The target is SdhE from Ichthyocystis, an assembly factor that helps attach FAD to succinate dehydrogenase; the chain used here may be just one domain of the protein.

Target sequence: MIEDDLRRLRWRCRRGMLELDIVLSEFLDDHASSLTEQQVGFLLRFLEFPDPYIFNALFSGCFSSGDPEVDSIIAMIK

The binder is an antibody Fv, numbered sequentially along each chain rather than by an antibody scheme.

Starting design: VH: QVQLEQSGAEVKKPGSSVKVSCKASGPDLTPYLVSWVRQAPGQGLEWMGRINVNYGIANYAQKFQGRVTFTADKSTATSYMELRSLKSEDTAVYYCARTRELDRSLEIAVWGLGTTVTVSS VL: DIVMTQSPLSLPVIPGEPASISCRSSQSLLRSSGKNYLDWYLQKPGQSPQLLIYLASKRFSGVPDRFSGSGSGTDFTLTISRVEAEDVGVYYCLQSDWLSPSTFGGGTKLEIK

Co-folded model of the target and the binder:
């Protein structure tokens, strides 16, 4: 796992929306050292979406992005 | 020190809708999350949902999905709960409450005094 | 939805004695961070609810030391080491995991004998 990717993840996880900042920062604190390179890539793709989309993905009971790789990281955050 | 002021009691007929307001005042109003909780006479507390007032984004308990809408006016620090298609079982006291972050959790820390809504024919 | 079951429904106590209230969830409230997303509230007669305990065991600001929370996973307990007259009211647990809709337990009415 590359330090630059971890630094980039931390920066991308700062959304400014309190609910998202809590969820994403807690996830990274718990999992960043154990994420595979592939999972980091999935997460970076997920974090490219706008905040309302990310909120719906995490706080909705029924959500699919249409991308199994992104959906796998969503499930891991939940 | 009162932080949340709710609108007054309402009497409604079945099939109508009600809109309860919740105005925040005092220091430290941002970020601002509001939870809505109701309590029917003689019954327990029932969580209805939460709105992030800063973003205007809400999530709702499944029971109320499609019937309730939370809105907010950030400029006046006021949030609103609208419940549609009222039934007699919607008779309750409706609380707004400020949700705060505590140790990376979202906790219902400060409660309004409640708004009584009575639904009768 | 996560179902929260409280017991007992009513708890008569003698002032000065301990009291214990149980809350059970249909799913684990423990996340990988080690946090249990379970809160306790008190609603005194004629009043709005007030937060007592958050994250299963942490006392909210201003809550007396006689209140403590314990448990993990699906089984949680609120303990009052010495009940005082001002403690009467209905106690509610709440599952507060931010990724699920929150749900209250049915309540436990604490009464002085």
């Amino acid at each position: 796992m590359i330090e630059d990717d971890l630094r980039r993840l931390r920066w991308r996880c700062r959304r400014g929306m309190l609910e998202l900042d809590i969820v994403l920062s807690e996830f990274l604190d718990d999992h960043a050292s154990s994420l595979t390179e592939q999972q980091v890539g999935f997460l970076l793709r997920f974090l490219e979406f706008p905040d309302p989309y990310i909120f719906n993905a995490l706080f909705s009971g029924c959500f699919s992005s249409g991308d199994p790789e992104v959906d796998s990281i969503i499930a891991m955050i939940k | 020190q009162v932080q949340l002021e709710q609108s007054g009691a309402e009497v409604k007929k079945p099939g109508s809708s009600v809109k309860v307001s919740c105005k925040a005042s005092g220091p430290d109003l941002t970020p601002y999350l509001v939870s809505w909780v109701r309590q029917a006479p003689g019954q327990g507390l029932e969580w209805m949902g939460r709105i992030n007032v800063n973003y205007g984004i809400a999530n709702y308990a499944q029971k109320f999905q499609g019937r309730v809408t939370f809105t907010a006016d950030k400029s006046t620090a006021t949030s609103y709960m609208e419940l549609r298609s009222l039934k007699s079982e919607d008779t309750a006291v409706y609380y707004c409450a400020r949700t705060r972050e505590l140790d990376r959790s979202l906790e219902i820390a400060v409660w309004g005094l409640g708004t009584t809504v009575t639904v009768s024919s | 939805d996560i179902v929260m079951t409280q017991s007992p429904l009513s708890l008569p106590v003698i002032p000065g004695e301990p009291a214990s209230i149980s809350c059970r969830s249909s799913q684990s409230l423990l996340r990988s961070s080690g946090k249990n997303y379970l809160d306790w509230y008190l609603q005194k007669p004629g009043q709005s609810p007030q937060l007592l305990i958050y994250l299963a065991s942490k006392r909210f600001s201003g809550v007396p030391d006689r209140f403590s929370g314990s448990g993990s996973g699906t089984d949680f307990t609120l303990t009052i080491s010495r009940v005082e007259a001002e403690d009467v009211g209905v106690y509610y647990c709440l599952q507060s995991d931010w990724l699920s809709p929150s749900t209250f337990g049915g309540g436990t009415k604490l009464e002085i004998k």

The site on the target runs from the Gly16–Met17 loop along a helical stretch bearing Leu18, Ile22, Val23 and the acidic Glu19, Glu26, Asp29 and Asp30. Nearby lie Pro52, Phe55, Leu58, Phe59, Ile77 and Lys78. Below, binder residues carry a heavy-chain or light-chain label, and unlabelled residues are the target's. Every structure and every effect on binding comes from computation, not experiment. Each step is compared with the parent sequence, the best design so far.

When heavy-chain R104F and light-chain W98R are applied in step 1, binding is predicted to weaken. In the parent, heavy-chain Arg104 forms a salt bridge with Asp29, and light-chain Trp98 rests against Ile22, Val23 and Phe59. The variant cannot be placed reliably, but removing a charge from beside an acid and adding one to a hydrophobic patch could each be costly.

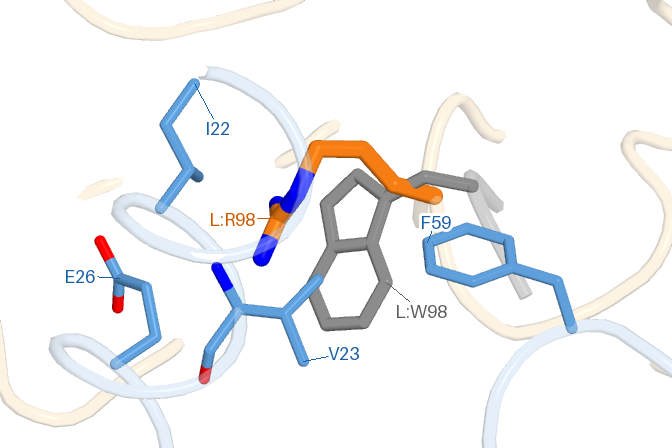
Light-chain W98R near target Ile22, Val23, Glu26 and Phe59, with the old side chain gray, the new one orange and target residues blue. Here and below, any dashes link polar atoms that lie close in one sampled model; the description keeps to bonds found in a majority of the models.

Step 2 carries heavy-chain P31I and light-chain L99M, and is predicted to underperform the parent. Heavy-chain Pro31 normally touches Leu18, while light-chain Leu99 lies against Leu58, Phe59 and Lys78. Both replacements remain hydrophobic, and with no dependable model of the complex, the contacts leave the loss unexplained.

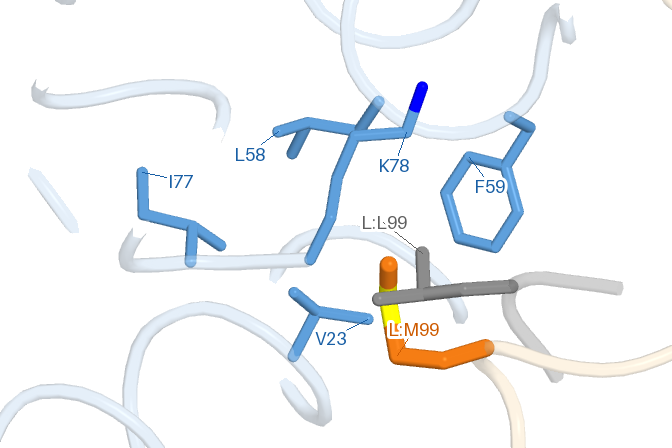
Light-chain L99M near target Leu58, Phe59 and Lys78.

With heavy-chain N52D and light-chain R31P in step 3, the modelled complex seems more loosely bound. Heavy-chain Asn52 hydrogen-bonds to Glu19, and light-chain Arg31 to the backbone of Ile77. The new arrangement is uncertain, but aspartate would probably repel Glu19, and proline has no hydrogen-bond donor.

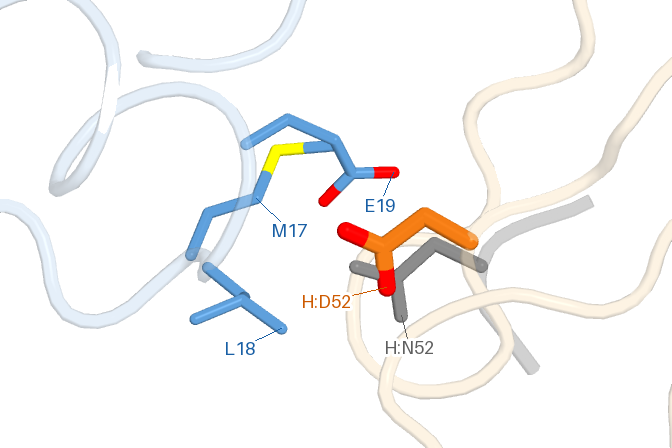
Heavy-chain N52D, overlaid on the parent's pose, near target Met17, Leu18 and Glu19.

Step 4 applies heavy-chain T99L, and predicted binding strengthens. Neither threonine nor leucine at this CDR-H3 position keeps a steady hold on the target. Other contacts rearrange: heavy-chain Tyr55, for example, leaves Gly16 and gains Pro52. The benefit is presumably indirect, perhaps through packing within the antibody. This design becomes the parent.

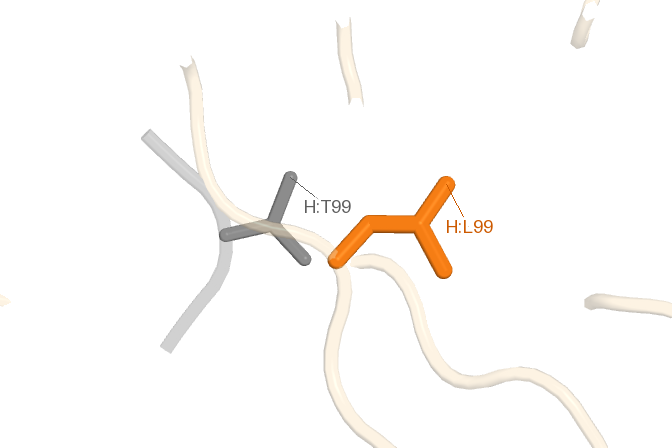
Heavy-chain T99L, with no target residue close enough to draw.

Step 5 introduces light-chain Y37L and S100R, and is predicted to outperform the parent. Light-chain Tyr37 only grazes Glu26, and the leucine makes no steady contact. Light-chain Ser100 has no lasting partner, whereas the arginine reaches Ser60. Heavy-chain Tyr55 also gains a hydrogen bond to Asp51. The longer reach may help, though neither substitution is tested alone. Both are carried forward.

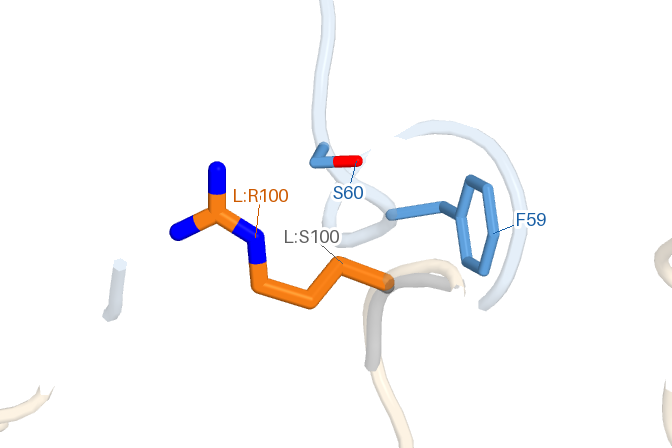
Light-chain S100R near target Phe59 and Ser60, with the old binder overlaid on the new pose.

With heavy-chain N52R and light-chain S32F and S33R in step 6, the modelled complex seems far more loosely bound. In the parent, heavy-chain Asn52 bonds to Glu19, light-chain Ser33 touches Glu26, and light-chain Ser32 has no steady partner. No trustworthy placement emerges. Arginines might seem suited to these acids, but three bulkier side chains may simply not fit.

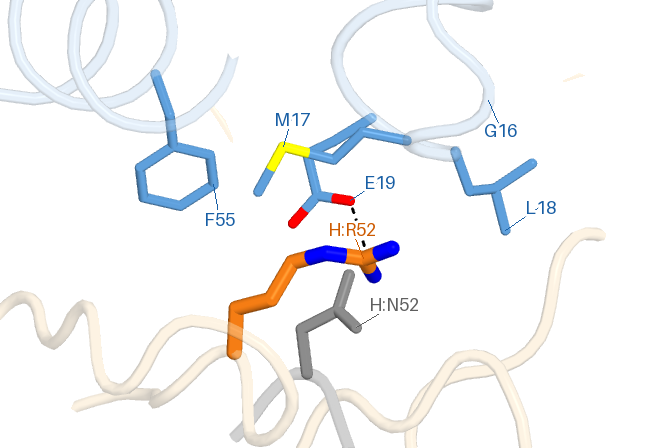
Heavy-chain N52R near target Met17, Leu18, Glu19 and Phe55.

When heavy-chain N52Y and I57G are applied in step 7, predicted binding weakens sharply. The tyrosine touches Glu19, Phe55 and Phe59, but lacks the asparagine's hydrogen bond. Glycine gives up the contacts heavy-chain Ile57 makes with Met17, Pro52 and Phe55, and the antibody shifts on the target. New aromatic packing apparently cannot repay these losses.

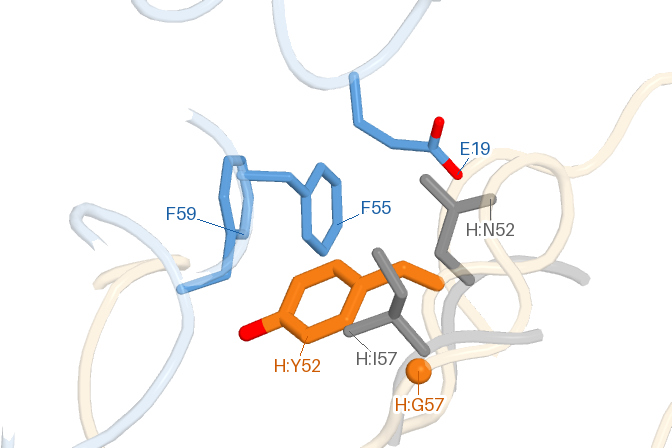
Heavy-chain N52Y and I57G near target Glu19, Phe55 and Phe59, with the old binder overlaid on the new pose.

Step 8 carries heavy-chain R104K and light-chain S32R, and falls far below the parent in predicted binding. Lysine keeps the charge but loses the Asp29 salt bridge, merely brushing Ile22. Light-chain Arg32 reaches Asp30 and His31, where the serine had no steady contact, and the binding orientation changes. Arginine's reach and broad guanidinium group may matter at heavy-chain position 104, although either substitution could be responsible.

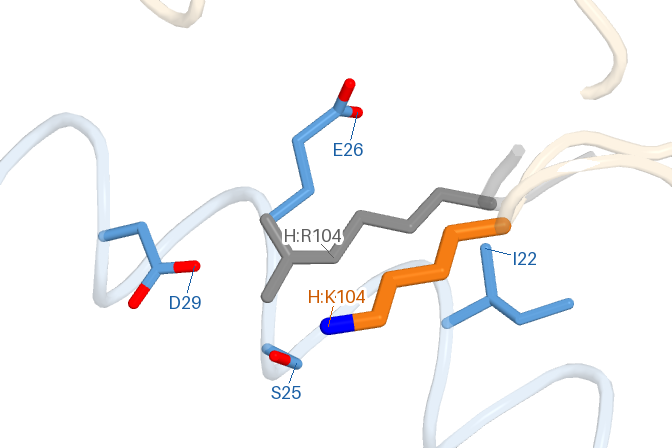
Heavy-chain R104K near target Ile22, Ser25, Glu26 and Asp29.

With heavy-chain I57L in step 9, the modelled complex seems about as tightly bound as before. Leucine covers the same Met17, Pro52 and Phe55 as isoleucine, suggesting that this hydrophobic patch accepts either shape. Elsewhere, polar contacts are gained at Glu26 and Asp30 and lost at Asp51. The parent is retained.

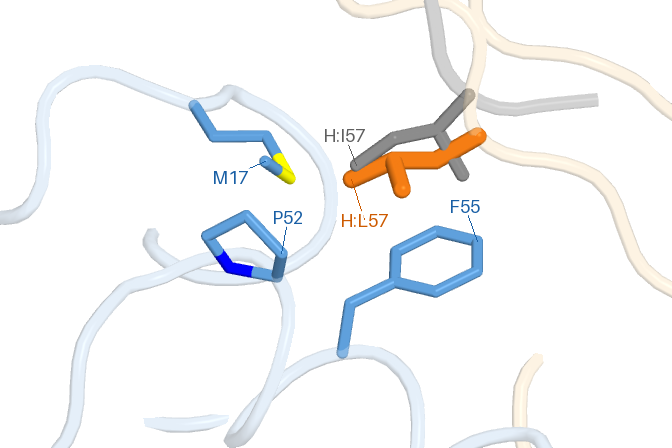
Heavy-chain I57L near target Met17, Pro52 and Phe55.

When heavy-chain I57P is applied in step 10, binding is expected to weaken. Proline keeps Phe55 and gains Phe59, but leaves Met17 and Pro52. The antibody moves, and heavy-chain Asn52 loses its bond to Glu19. A short, rigid ring probably cannot span the patch as isoleucine and leucine do.

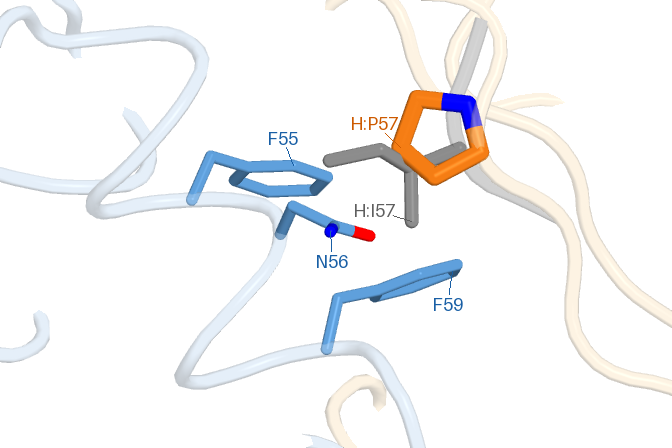
Heavy-chain I57P near target Phe55, Asn56 and Phe59, with the old binder overlaid on the new pose.

Step 11 combines heavy-chain R104Q with light-chain P101E, and is predicted to underperform the parent by a wide margin. Glutamine cannot form the arginine's salt bridge with Asp29, and glutamate puts a charge where light-chain Pro101 touches Phe59. Either could hurt, but the variant's position is too uncertain to read its contacts.

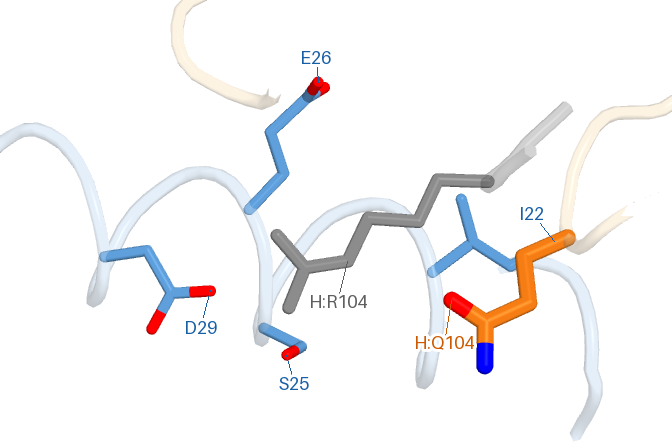
Heavy-chain R104Q near target Ile22, Ser25, Glu26 and Asp29.

With heavy-chain L33I and I57L and light-chain W98I in step 12, the modelled complex seems far more tightly bound. Heavy-chain Ile33 adds Leu18 to the Glu19 contact its predecessor makes, while heavy-chain Leu57 keeps the same three partners. Light-chain Ile98 gives up the tryptophan's Ile22 contact and its hydrogen bond to the Glu19 backbone, but still touches Glu19 and Val23 and gains Phe59. Light-chain Arg31 picks up bonds to Glu26 and the Ile77 backbone.

Since heavy-chain I57L alone changes little, the gain probably involves the other substitutions, whose compact side chains may seat the surfaces better. All three enter the parent sequence.

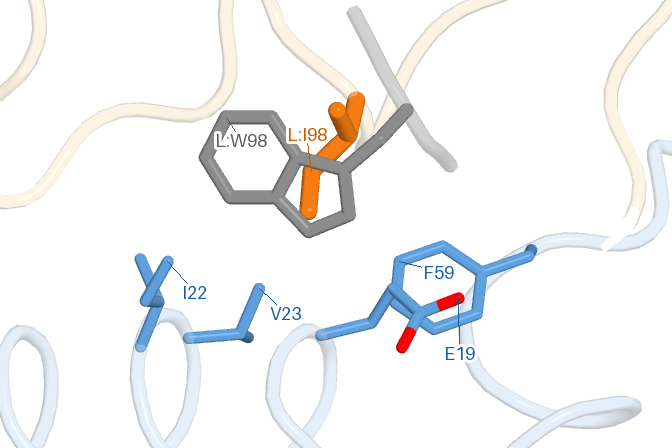
Light-chain W98I near target Glu19, Ile22, Val23 and Phe59.

When heavy-chain N52T is applied in step 13, predicted binding weakens. Threonine both touches and hydrogen-bonds to Glu19, just as asparagine does, so the contacts do not explain the difference. The geometry of the bond may matter.

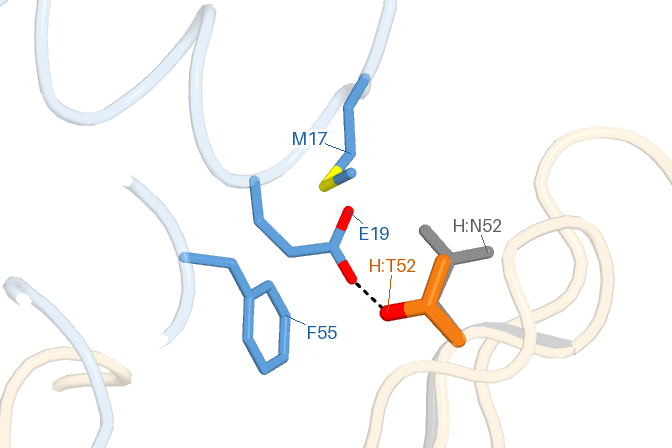
Heavy-chain N52T near target Met17, Glu19 and Phe55.

Step 14 carries heavy-chain L57T and R104M, and is predicted to bind far less well than the parent. The smaller, polar threonine retains Phe55 but loses Met17 and Pro52. Methionine only skims Ile22 and Ser25, and the Asp29 salt bridge disappears. Both losses plausibly contribute.

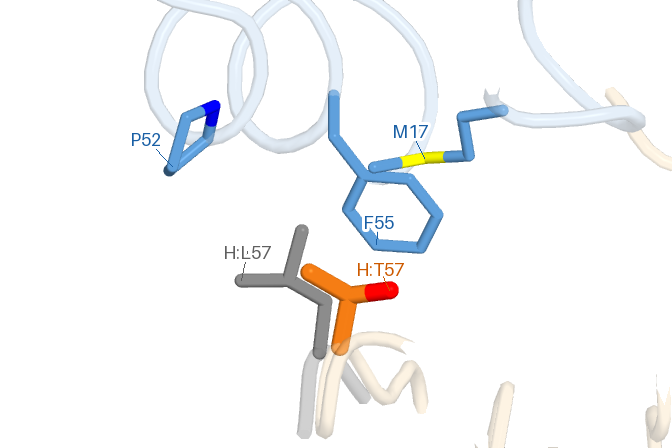
Heavy-chain L57T near target Met17, Pro52 and Phe55.

With light-chain I98F in step 15, the modelled complex seems more loosely bound. Phenylalanine keeps Glu19 and Phe59 but loses Val23, and light-chain Arg31 loses its salt bridge to Glu26. Taken with step 12, this suggests that a branched aliphatic side chain fits here better than an aromatic ring.

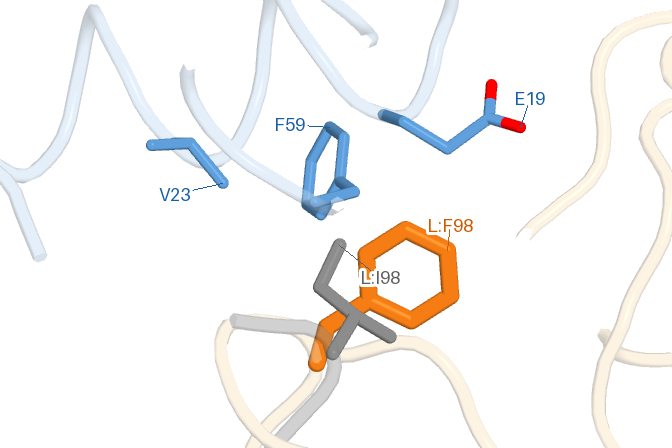
Light-chain I98F near target Glu19, Val23 and Phe59.

When heavy-chain L57Y and light-chain S33D are applied in step 16, predicted binding drops steeply. Tyrosine keeps all the leucine's partners. Aspartate, however, sets a negative charge beside Glu26, to which the serine hydrogen-bonds, and light-chain Lys35 loses its salt bridge with that acid. Repulsion is a likely cause, though the tyrosine's bulk may also contribute.

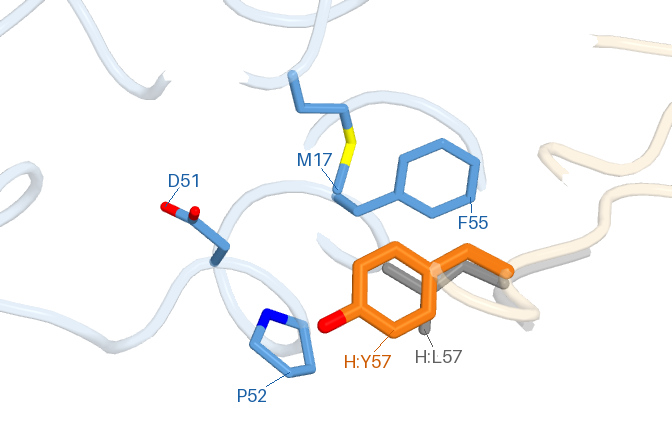
Heavy-chain L57Y near target Met17, Asp51, Pro52 and Phe55.

Step 17 carries heavy-chain N52K and L106Y with light-chain S33R, and is predicted to fall well short of the parent. Heavy-chain Leu106 ordinarily nestles against Leu18, Glu19 and Ile22, while the other two positions hydrogen-bond to Glu19 and Glu26. No reliable complex is obtained. As in step 6, larger side chains may crowd the interface despite complementary charges.

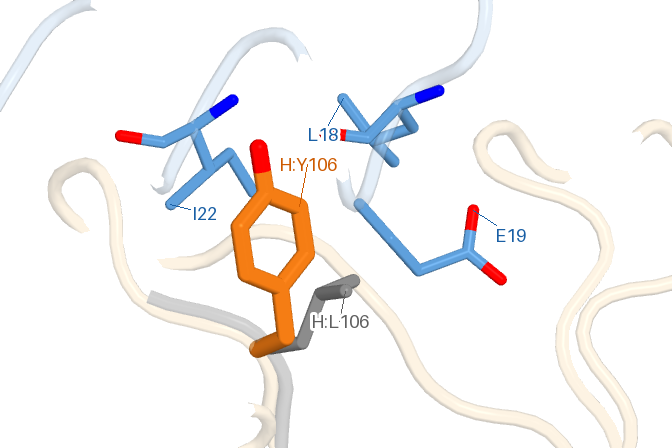
Heavy-chain L106Y, overlaid on the parent's pose, near target Leu18, Glu19 and Ile22.

The best design overall comes from step 12. It carries heavy-chain L33I, I57L and T99L and light-chain Y37L, W98I and S100R. Its interface is confidently modelled, and its predicted binding is far better than that of the starting design.

Final design: VH: QVQLEQSGAEVKKPGSSVKVSCKASGPDLTPYIVSWVRQAPGQGLEWMGRINVNYGLANYAQKFQGRVTFTADKSTATSYMELRSLKSEDTAVYYCARLRELDRSLEIAVWGLGTTVTVSS VL: DIVMTQSPLSLPVIPGEPASISCRSSQSLLRSSGKNLLDWYLQKPGQSPQLLIYLASKRFSGVPDRFSGSGSGTDFTLTISRVEAEDVGVYYCLQSDILRPSTFGGGTKLEIK

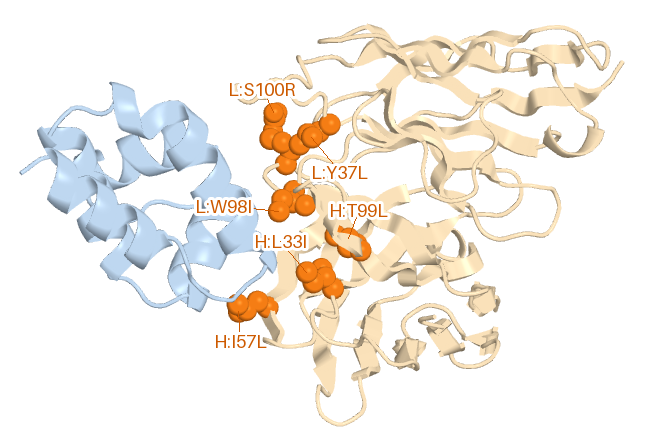
The whole final complex, with the target pale blue, the binder pale orange and side chains that differ from the start as orange spheres.

For this target, the predictions favor medium-sized aliphatic side chains on the hydrophobic surfaces. Heavy-chain Ile33 and Leu106 cover Leu18, isoleucine or leucine at heavy-chain position 57 spans Met17, Pro52 and Phe55, and light-chain Ile98 and Leu99 meet Val23 and Phe59. Leucine is also favored at heavy-chain position 99, without steady target contact.

The acids are best served by specific partners: heavy-chain Asn52 for Glu19, heavy-chain Arg104 for Asp29, light-chain Arg31, Ser33 and Lys35 for Glu26, and light-chain Ser32 for Asp30. The predictions argue against placing negative charge beside these acids, swapping the small hydrogen-bonding residues for long basic ones, replacing heavy-chain Arg104, shortening heavy-chain residue 57, or putting an aromatic ring at light-chain position 98. Many of these cautions come from combined substitutions, so the single changes at heavy-chain positions 52, 57 and 99 and light-chain position 98 give the clearest guidance.